Nanobody design against a Trypanosoma VIT domain-containing protein

A proline in a loop near the target's N-terminus, the second of an adjacent pair, marked the site on this Trypanosoma VIT domain-containing protein. The binder was a 112-residue nanobody. All structures and binding outcomes here came from computation, not experiment.

Target sequence: MVLPPRHVYSARVKNTTSKLVKLHATYAMPNNMEDVEVSVLIQPGESAVLQQKVVQVEHMELTAHIRCIAVDGAKLEAPFDGVNSPVKDYSVEIRSDGNILQLHGHP

Starting nanobody: EVQLVESGGGLVQAGGSLRLSCVASGITISNNAMAWYRQPPGNERDWVATIIGSSTGYADSVKGRFTVSRDNAKNTLYLQMNSLEPEDTATYYCWDDNKAIWGQGTLVTVSS

Here is the predicted structure of the unmutated complex.
Amino acid sequence: MVLPPRHVYSARVKNTTSKLVKLHATYAMPNNMEDVEVSVLIQPGESAVLQQKVVQVEHMELTAHIRCIAVDGAKLEAPFDGVNSPVKDYSVEIRSDGNILQLHGHP
Amino acid sequence: EVQLVESGGGLVQAGGSLRLSCVASGITISNNAMAWYRQPPGNERDWVATIIGSSTGYADSVKGRFTVSRDNAKNTLYLQMNSLEPEDTATYYCWDDNKAIWGQGTLVTVSS
């Protein structure tokens, strides 16, 4: 059975907390290549972009998709909330509840 | 420049048929995961069909009526739509999952 593509190719992450937050993301690379990890520091009130990654494989350009977005104590993993078709610019908010970070995602 | 361009939409009576084309330029689609989506007026984009290699899959609402296929020599993806119903009215979009690109869409209107 062939299923509809439900991938997220890029995301925008807004830090709505009052603290500097380190964000980690994991990209699933095409062609059974190893996952790629990236880290970004996001100032309070600011946003960062997890950009679409294009990989050159022999004579082709292939596009990775995001598997995981994480901060200290919280993560979102594929399949992401609200994704029923291919998505670019997936929205993620970093929120705090007391001393605990939370992640909330939507298309 | 890389593009997917859909064509073949138009006005058709219920029970009729249309064949949509999606011509790719700047990329080769022969082995790519390709899909058709549709967006009914005022609604979100819904999955219609996917083709990966020789394997195909269809939304329940179109199964048995629509057929997705690919002509590698023409670098073109097709959607054969038979037994059209008014609820098939939508803008139809081509998607290349390998390159993560959409076409601009072609409008299909099915009248009763």

Numbering runs sequentially along each chain and follows no antibody scheme. The proline was the target's P5, which met the binder's A35, Y37 and D97. The site also took in the target's V2, P4 and Y9, a strand from E61 to T63, and a loop carrying S85, P86 and K88. Each mutant was compared with the baseline, the best design up to that point.

The first mutant carried I52→R in CDR2, where isoleucine had rested against the target's V2. The resulting complex was predicted to be tighter, and it became the baseline. R52 only grazed V2, and binder residues 97 and 99 each lost a hydrogen bond, so the contacts did not explain the gain.

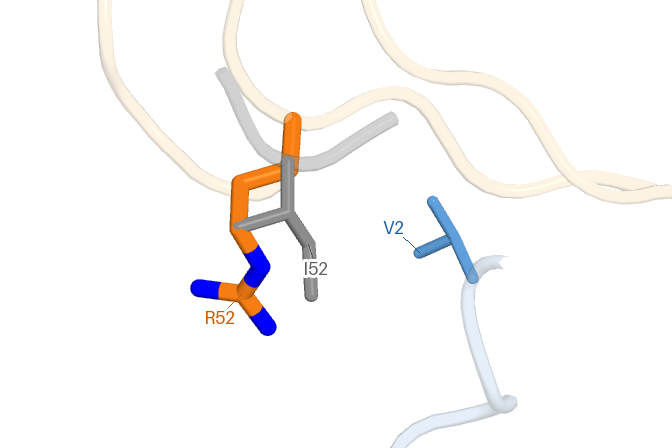
I52→R beside the target's V2, with the old side chain gray, the new one orange and target residues blue. Here and below, any dashes link polar atoms that lie close in one sampled model; the text goes by what most predictions agree on, which may be fewer bonds.

S54→D replaced a CDR2 serine that had no lasting target contact. The change did not alter predicted affinity and was not kept. The aspartate also stayed clear of the target, so its charge probably had nothing to act on.

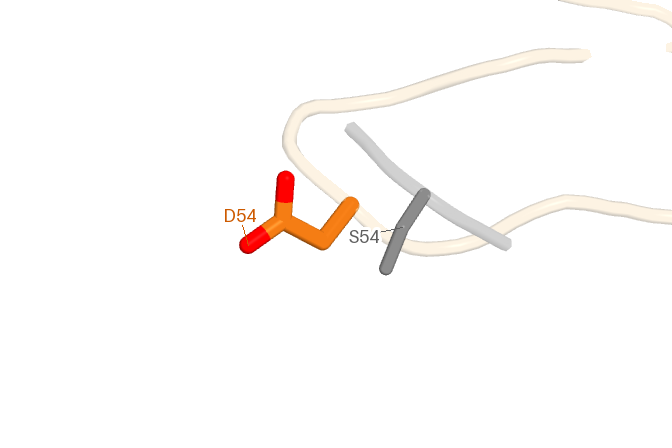
S54→D, with no target residue near enough to draw.

S55→V, D97→I and K99→N came together. S55 had brushed the target's V2, while in CDR3 D97 had touched P5 and hydrogen-bonded to Y9, and K99 had formed a salt bridge with E61. With these present, the predicted hold loosened greatly. No reliable binding arrangement emerged. Giving up two polar interactions may have contributed, but no mutation could be singled out.

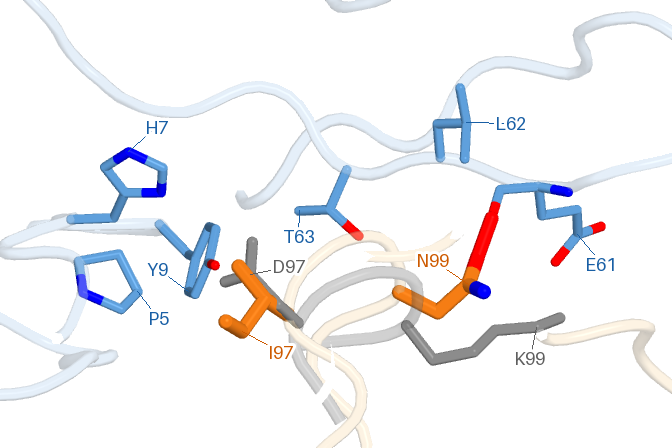
K99→N and D97→I with the target's P5, H7, Y9 and E61 to T63.

The next mutant combined A33→Y, N98→D and K99→F. A33, in CDR1, had made no stable contact; N98 had touched the target's L62 and bonded to T63 through its backbone; K99 had paired with E61. The modelled grip stayed about the same, and the baseline stood. Y33 reached the target's P5 and bonded to the L3 backbone, while F99 replaced D98 against L62 and gave up the salt bridge. Gains and losses may have cancelled.

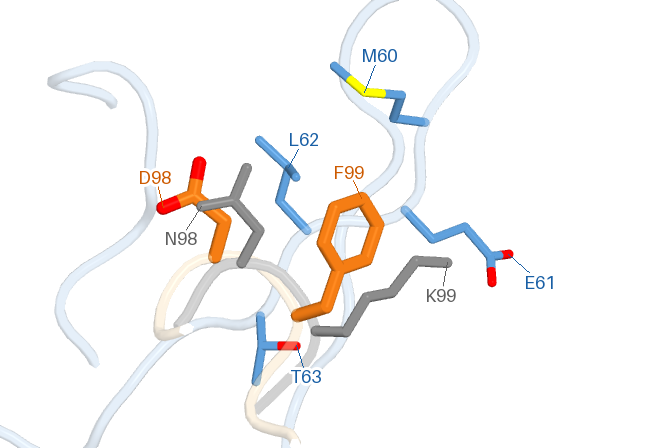
K99→F and N98→D along the target's M60 to T63.

A33→F and D97→Y changed the idle alanine and the aspartate that met the target's P5 and Y9. The binder was predicted to bind far more tightly, and both mutations entered the baseline. Both rings lay against P5, and F33 also reached V2. The binder's T50 gained a hydrogen bond to the V2 backbone and contact with P4, and its W47 met M1. Aromatic faces pair well with proline rings, which plausibly outweighed the hydrogen bonds lost by D97 and the binder's Y37, though neither mutation was tested alone here.

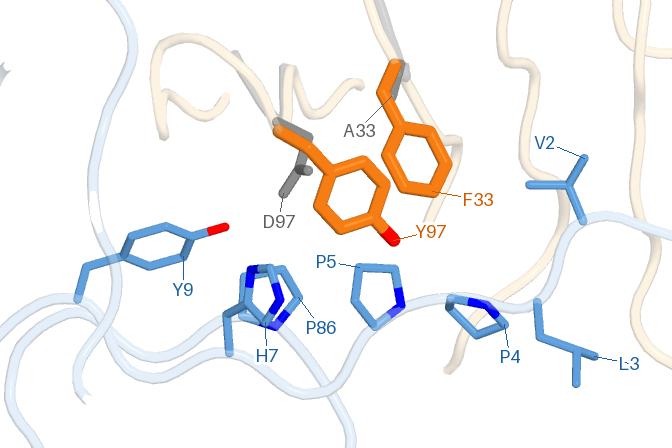
D97→Y and A33→F around the target's V2 to P5, H7, Y9 and P86.

K99→Y replaced the lysine paired with the target's E61. Predicted binding was reduced, and lysine stayed. The tyrosine still leaned on E61 but offered no opposite charge, a possible reason for the drop.

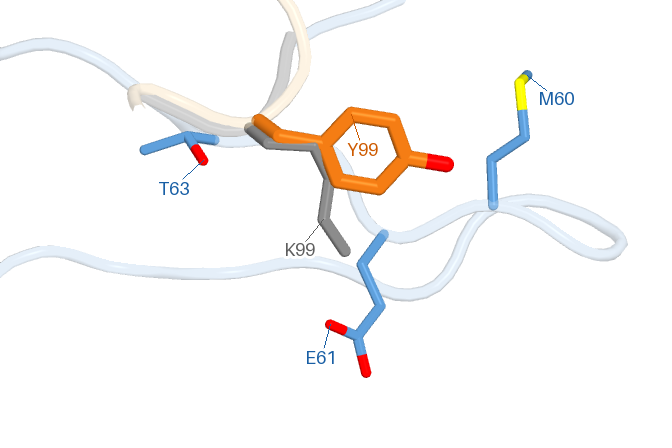
K99→Y near the target's M60, E61 and T63.

S55→L, W95→N and A100→T followed. S55 had skimmed the target's V2, W95 had spanned Y9, P86 and K88, and A100 had sat against Y9 and T63 with a backbone bond to K88. The complex was expected to be far looser, and the mutant was dropped. It could not be placed with confidence. Swapping a broad ring for a small polar group at 95 was one plausible cause.

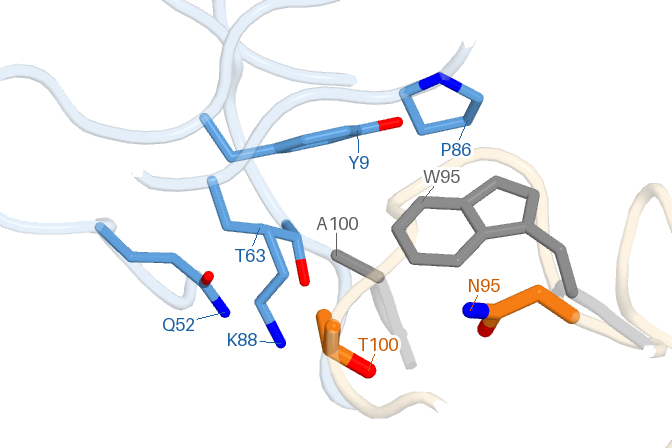
A100→T and W95→N, overlaid on the earlier design's pose, with the target's Y9, Q52, T63, P86 and K88.

F33→Y added a hydroxyl to the ring touching the target's V2 and P5. This decreased predicted affinity, so phenylalanine remained. Y33 kept both contacts and bonded to the L3 backbone, but the binder's T50 lost its V2 hydrogen bond and its P4 contact. The new bond may have shifted the target's N-terminal segment away from T50.

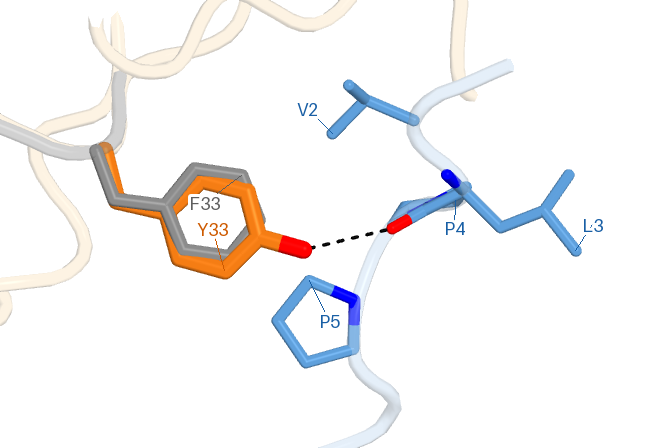
F33→Y against the target's V2, L3, P4 and P5.

F33→A, Y97→F and N98→S altered the two rings on the target's P5 and the asparagine beside L62 and T63. The computed hold weakened sharply, and none was retained. No dependable pose was found. Removing the ring at 33 may have mattered, but the other two mutations could not be cleared.

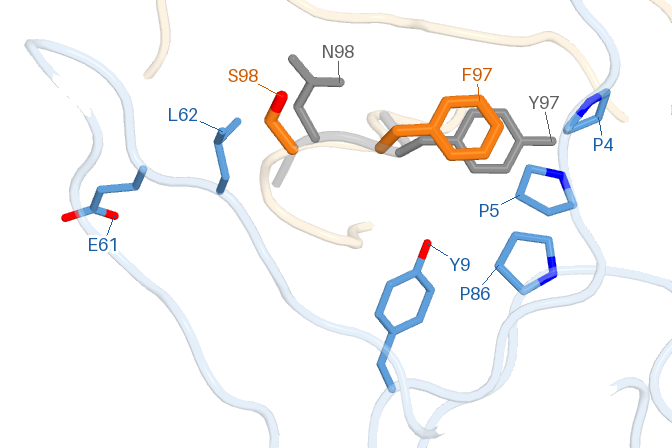
N98→S and Y97→F with the target's P4, P5, Y9, E61, L62 and P86.

S30→A and N32→S, at CDR1 positions without steady contacts, were joined by N98→D, where asparagine had met the target's L62 and T63. The predicted grip tightened, and all three joined the baseline. D98 kept the same contacts, and the Y97 backbone gained a bond to the target's Y9. K99 lost its salt bridge to E61, which therefore seemed dispensable in this setting. Loop shape may have changed, but no single mutation could be credited.

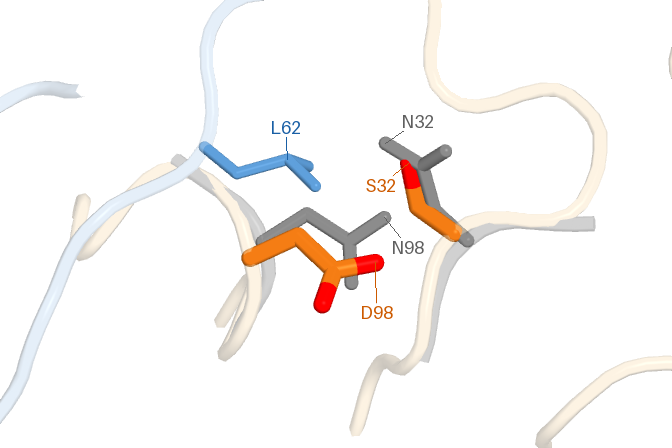
N98→D and N32→S, with the target's L62.

T50→N and T56→S changed two CDR2 threonines. Both had hydrogen-bonded to the target's V2 backbone, T56 through its own backbone, and T50 had also touched V2 and P4. The mutant was predicted to bind much less tightly and was set aside. N50 barely reached P4, S56 lost contact, and the binder's W47 left M1. The target's N-terminus had apparently lost its anchoring.

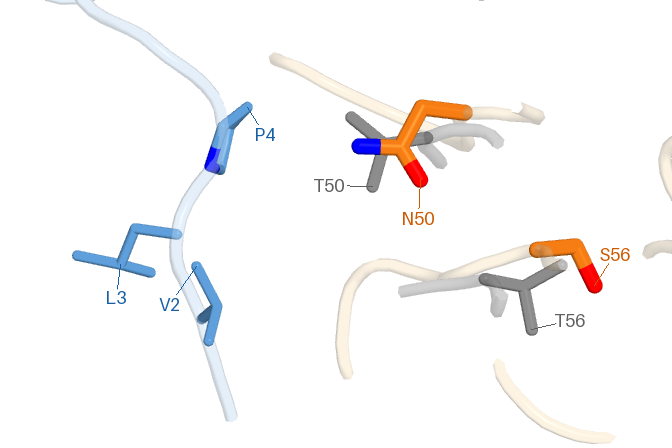
T50→N and T56→S beside the target's V2, L3 and P4.

Y97→G removed a ring that by now touched the target's P4, P5 and P86. Predicted binding was greatly reduced, and tyrosine stayed. No trustworthy complex was obtained. This single mutation suggested that the ring was central, though glycine could also have made CDR3 too flexible.

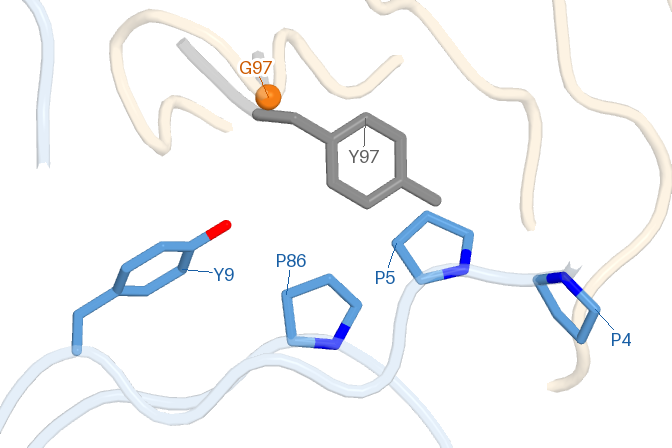
Y97→G amid the target's P4, P5, Y9 and P86.

W95→F, Y97→F and A100→E changed the tryptophan on the target's Y9, P86 and K88, the tyrosine among the prolines, and the alanine against Y9 and T63. The modelled complex was far looser, leaving the baseline unchanged. F97 kept its contacts and F95 lost only K88, with which E100 formed a salt bridge. However, the binder's T50 lost its V2 hydrogen bond and P4 contact. The bulkier glutamate may have displaced the binder, but it was not tested alone.

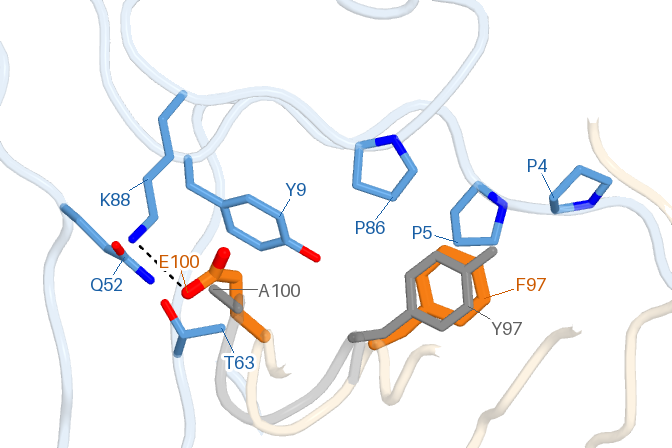
Y97→F and A100→E with the target's P4, P5, Y9, Q52, T63, P86 and K88.

Y58→Q, W95→L and I101→L came next. Y58 and I101 had only grazed the target's M1 and K88 respectively, whereas W95 had covered Y9, P86 and K88. Predicted affinity was essentially unaltered, and the mutations were not adopted. L95 retained only P86, and the binder's W102 gained S85. A smaller nonpolar side chain thus seemed tolerable at 95 in this combination.

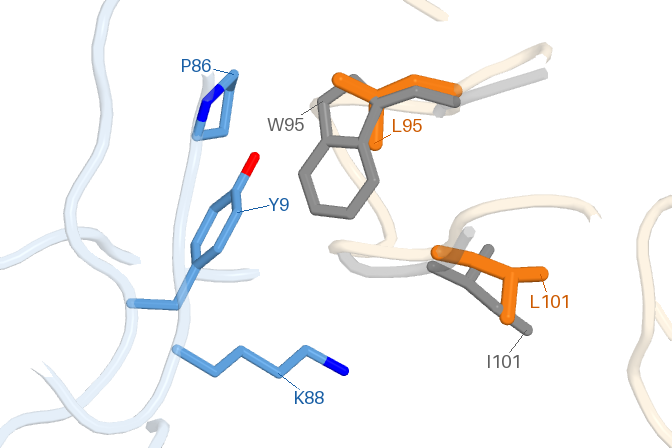
W95→L and I101→L near the target's Y9, P86 and K88.

T50→M and D98→S replaced the threonine bonded to the target's V2 backbone and the aspartate beside L62 and T63. The expected hold loosened greatly, and neither was kept. M50 touched V2, L3 and P4 but made no hydrogen bond, and the binder's F33 and T56 both lost V2. S98 kept the T63 bonds but left L62. The longer methionine may have pushed the N-terminal segment out of place.

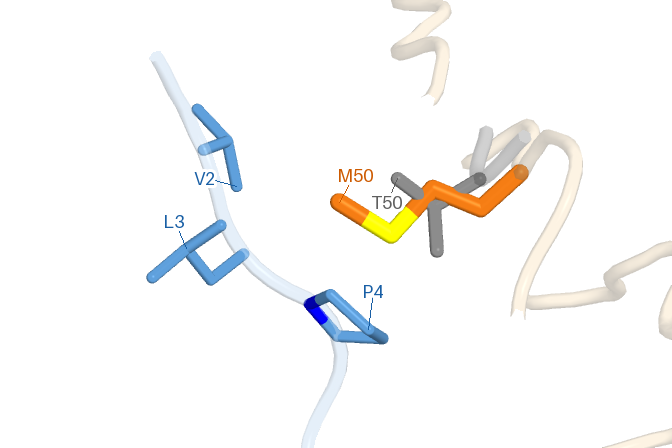
T50→M against the target's V2, L3 and P4.

T50→V and D98→T changed the same two residues, at the target's V2 and P4 and at L62 and T63. The computed grip was much looser, and the baseline remained. T98 preserved its contacts, but V50 touched only V2, and the binder's Y97 lost P86. Valine matches threonine in shape but lacks the hydroxyl, which pointed to that hydrogen bond without isolating it.

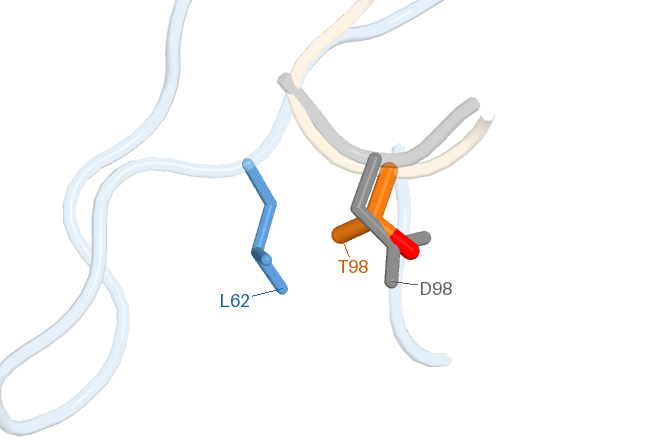
D98→T beside the target's L62.

The best design carried S30→A, N32→S, A33→F, I52→R, D97→Y and N98→D. It was predicted to bind far better than the starting nanobody, with a confidently modelled interface.

Final nanobody: EVQLVESGGGLVQAGGSLRLSCVASGITIANSFMAWYRQPPGNERDWVATIRGSSTGYADSVKGRFTVSRDNAKNTLYLQMNSLEPEDTATYYCWDYDKAIWGQGTLVTVSS

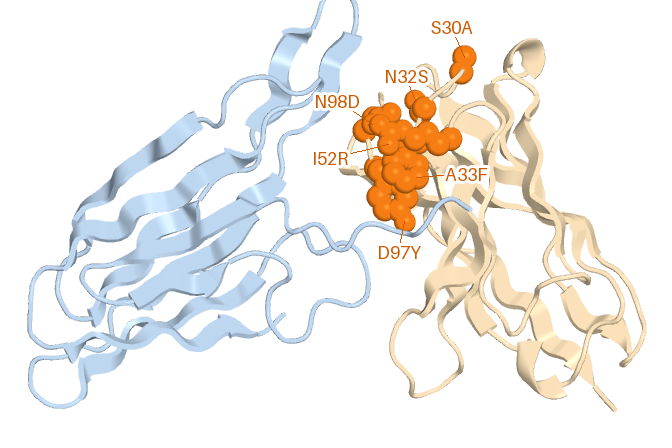
The final complex, with the target pale blue, the binder pale orange and the changed side chains as orange spheres.

Overall, the predictions favored aromatic rings around the target's prolines: the binder's F33 on V2 and P5, and Y97 across P4, P5 and P86, supported by framework residues Y37, W47 and W102. They favored threonine at 50, small and able to hydrogen-bond to the V2 backbone, with T56 pairing alongside. In CDR3 they favored a nonpolar residue at 95 against P86, D98 with its backbone bonded to T63, and probably a small residue at 100. Tyrosine at 33 or 99 and glycine at 97 were disfavored individually, as was every combination that replaced T50. A new hydrogen bond or salt bridge did not pay off in the models when the hold on the target's N-terminus slipped with it.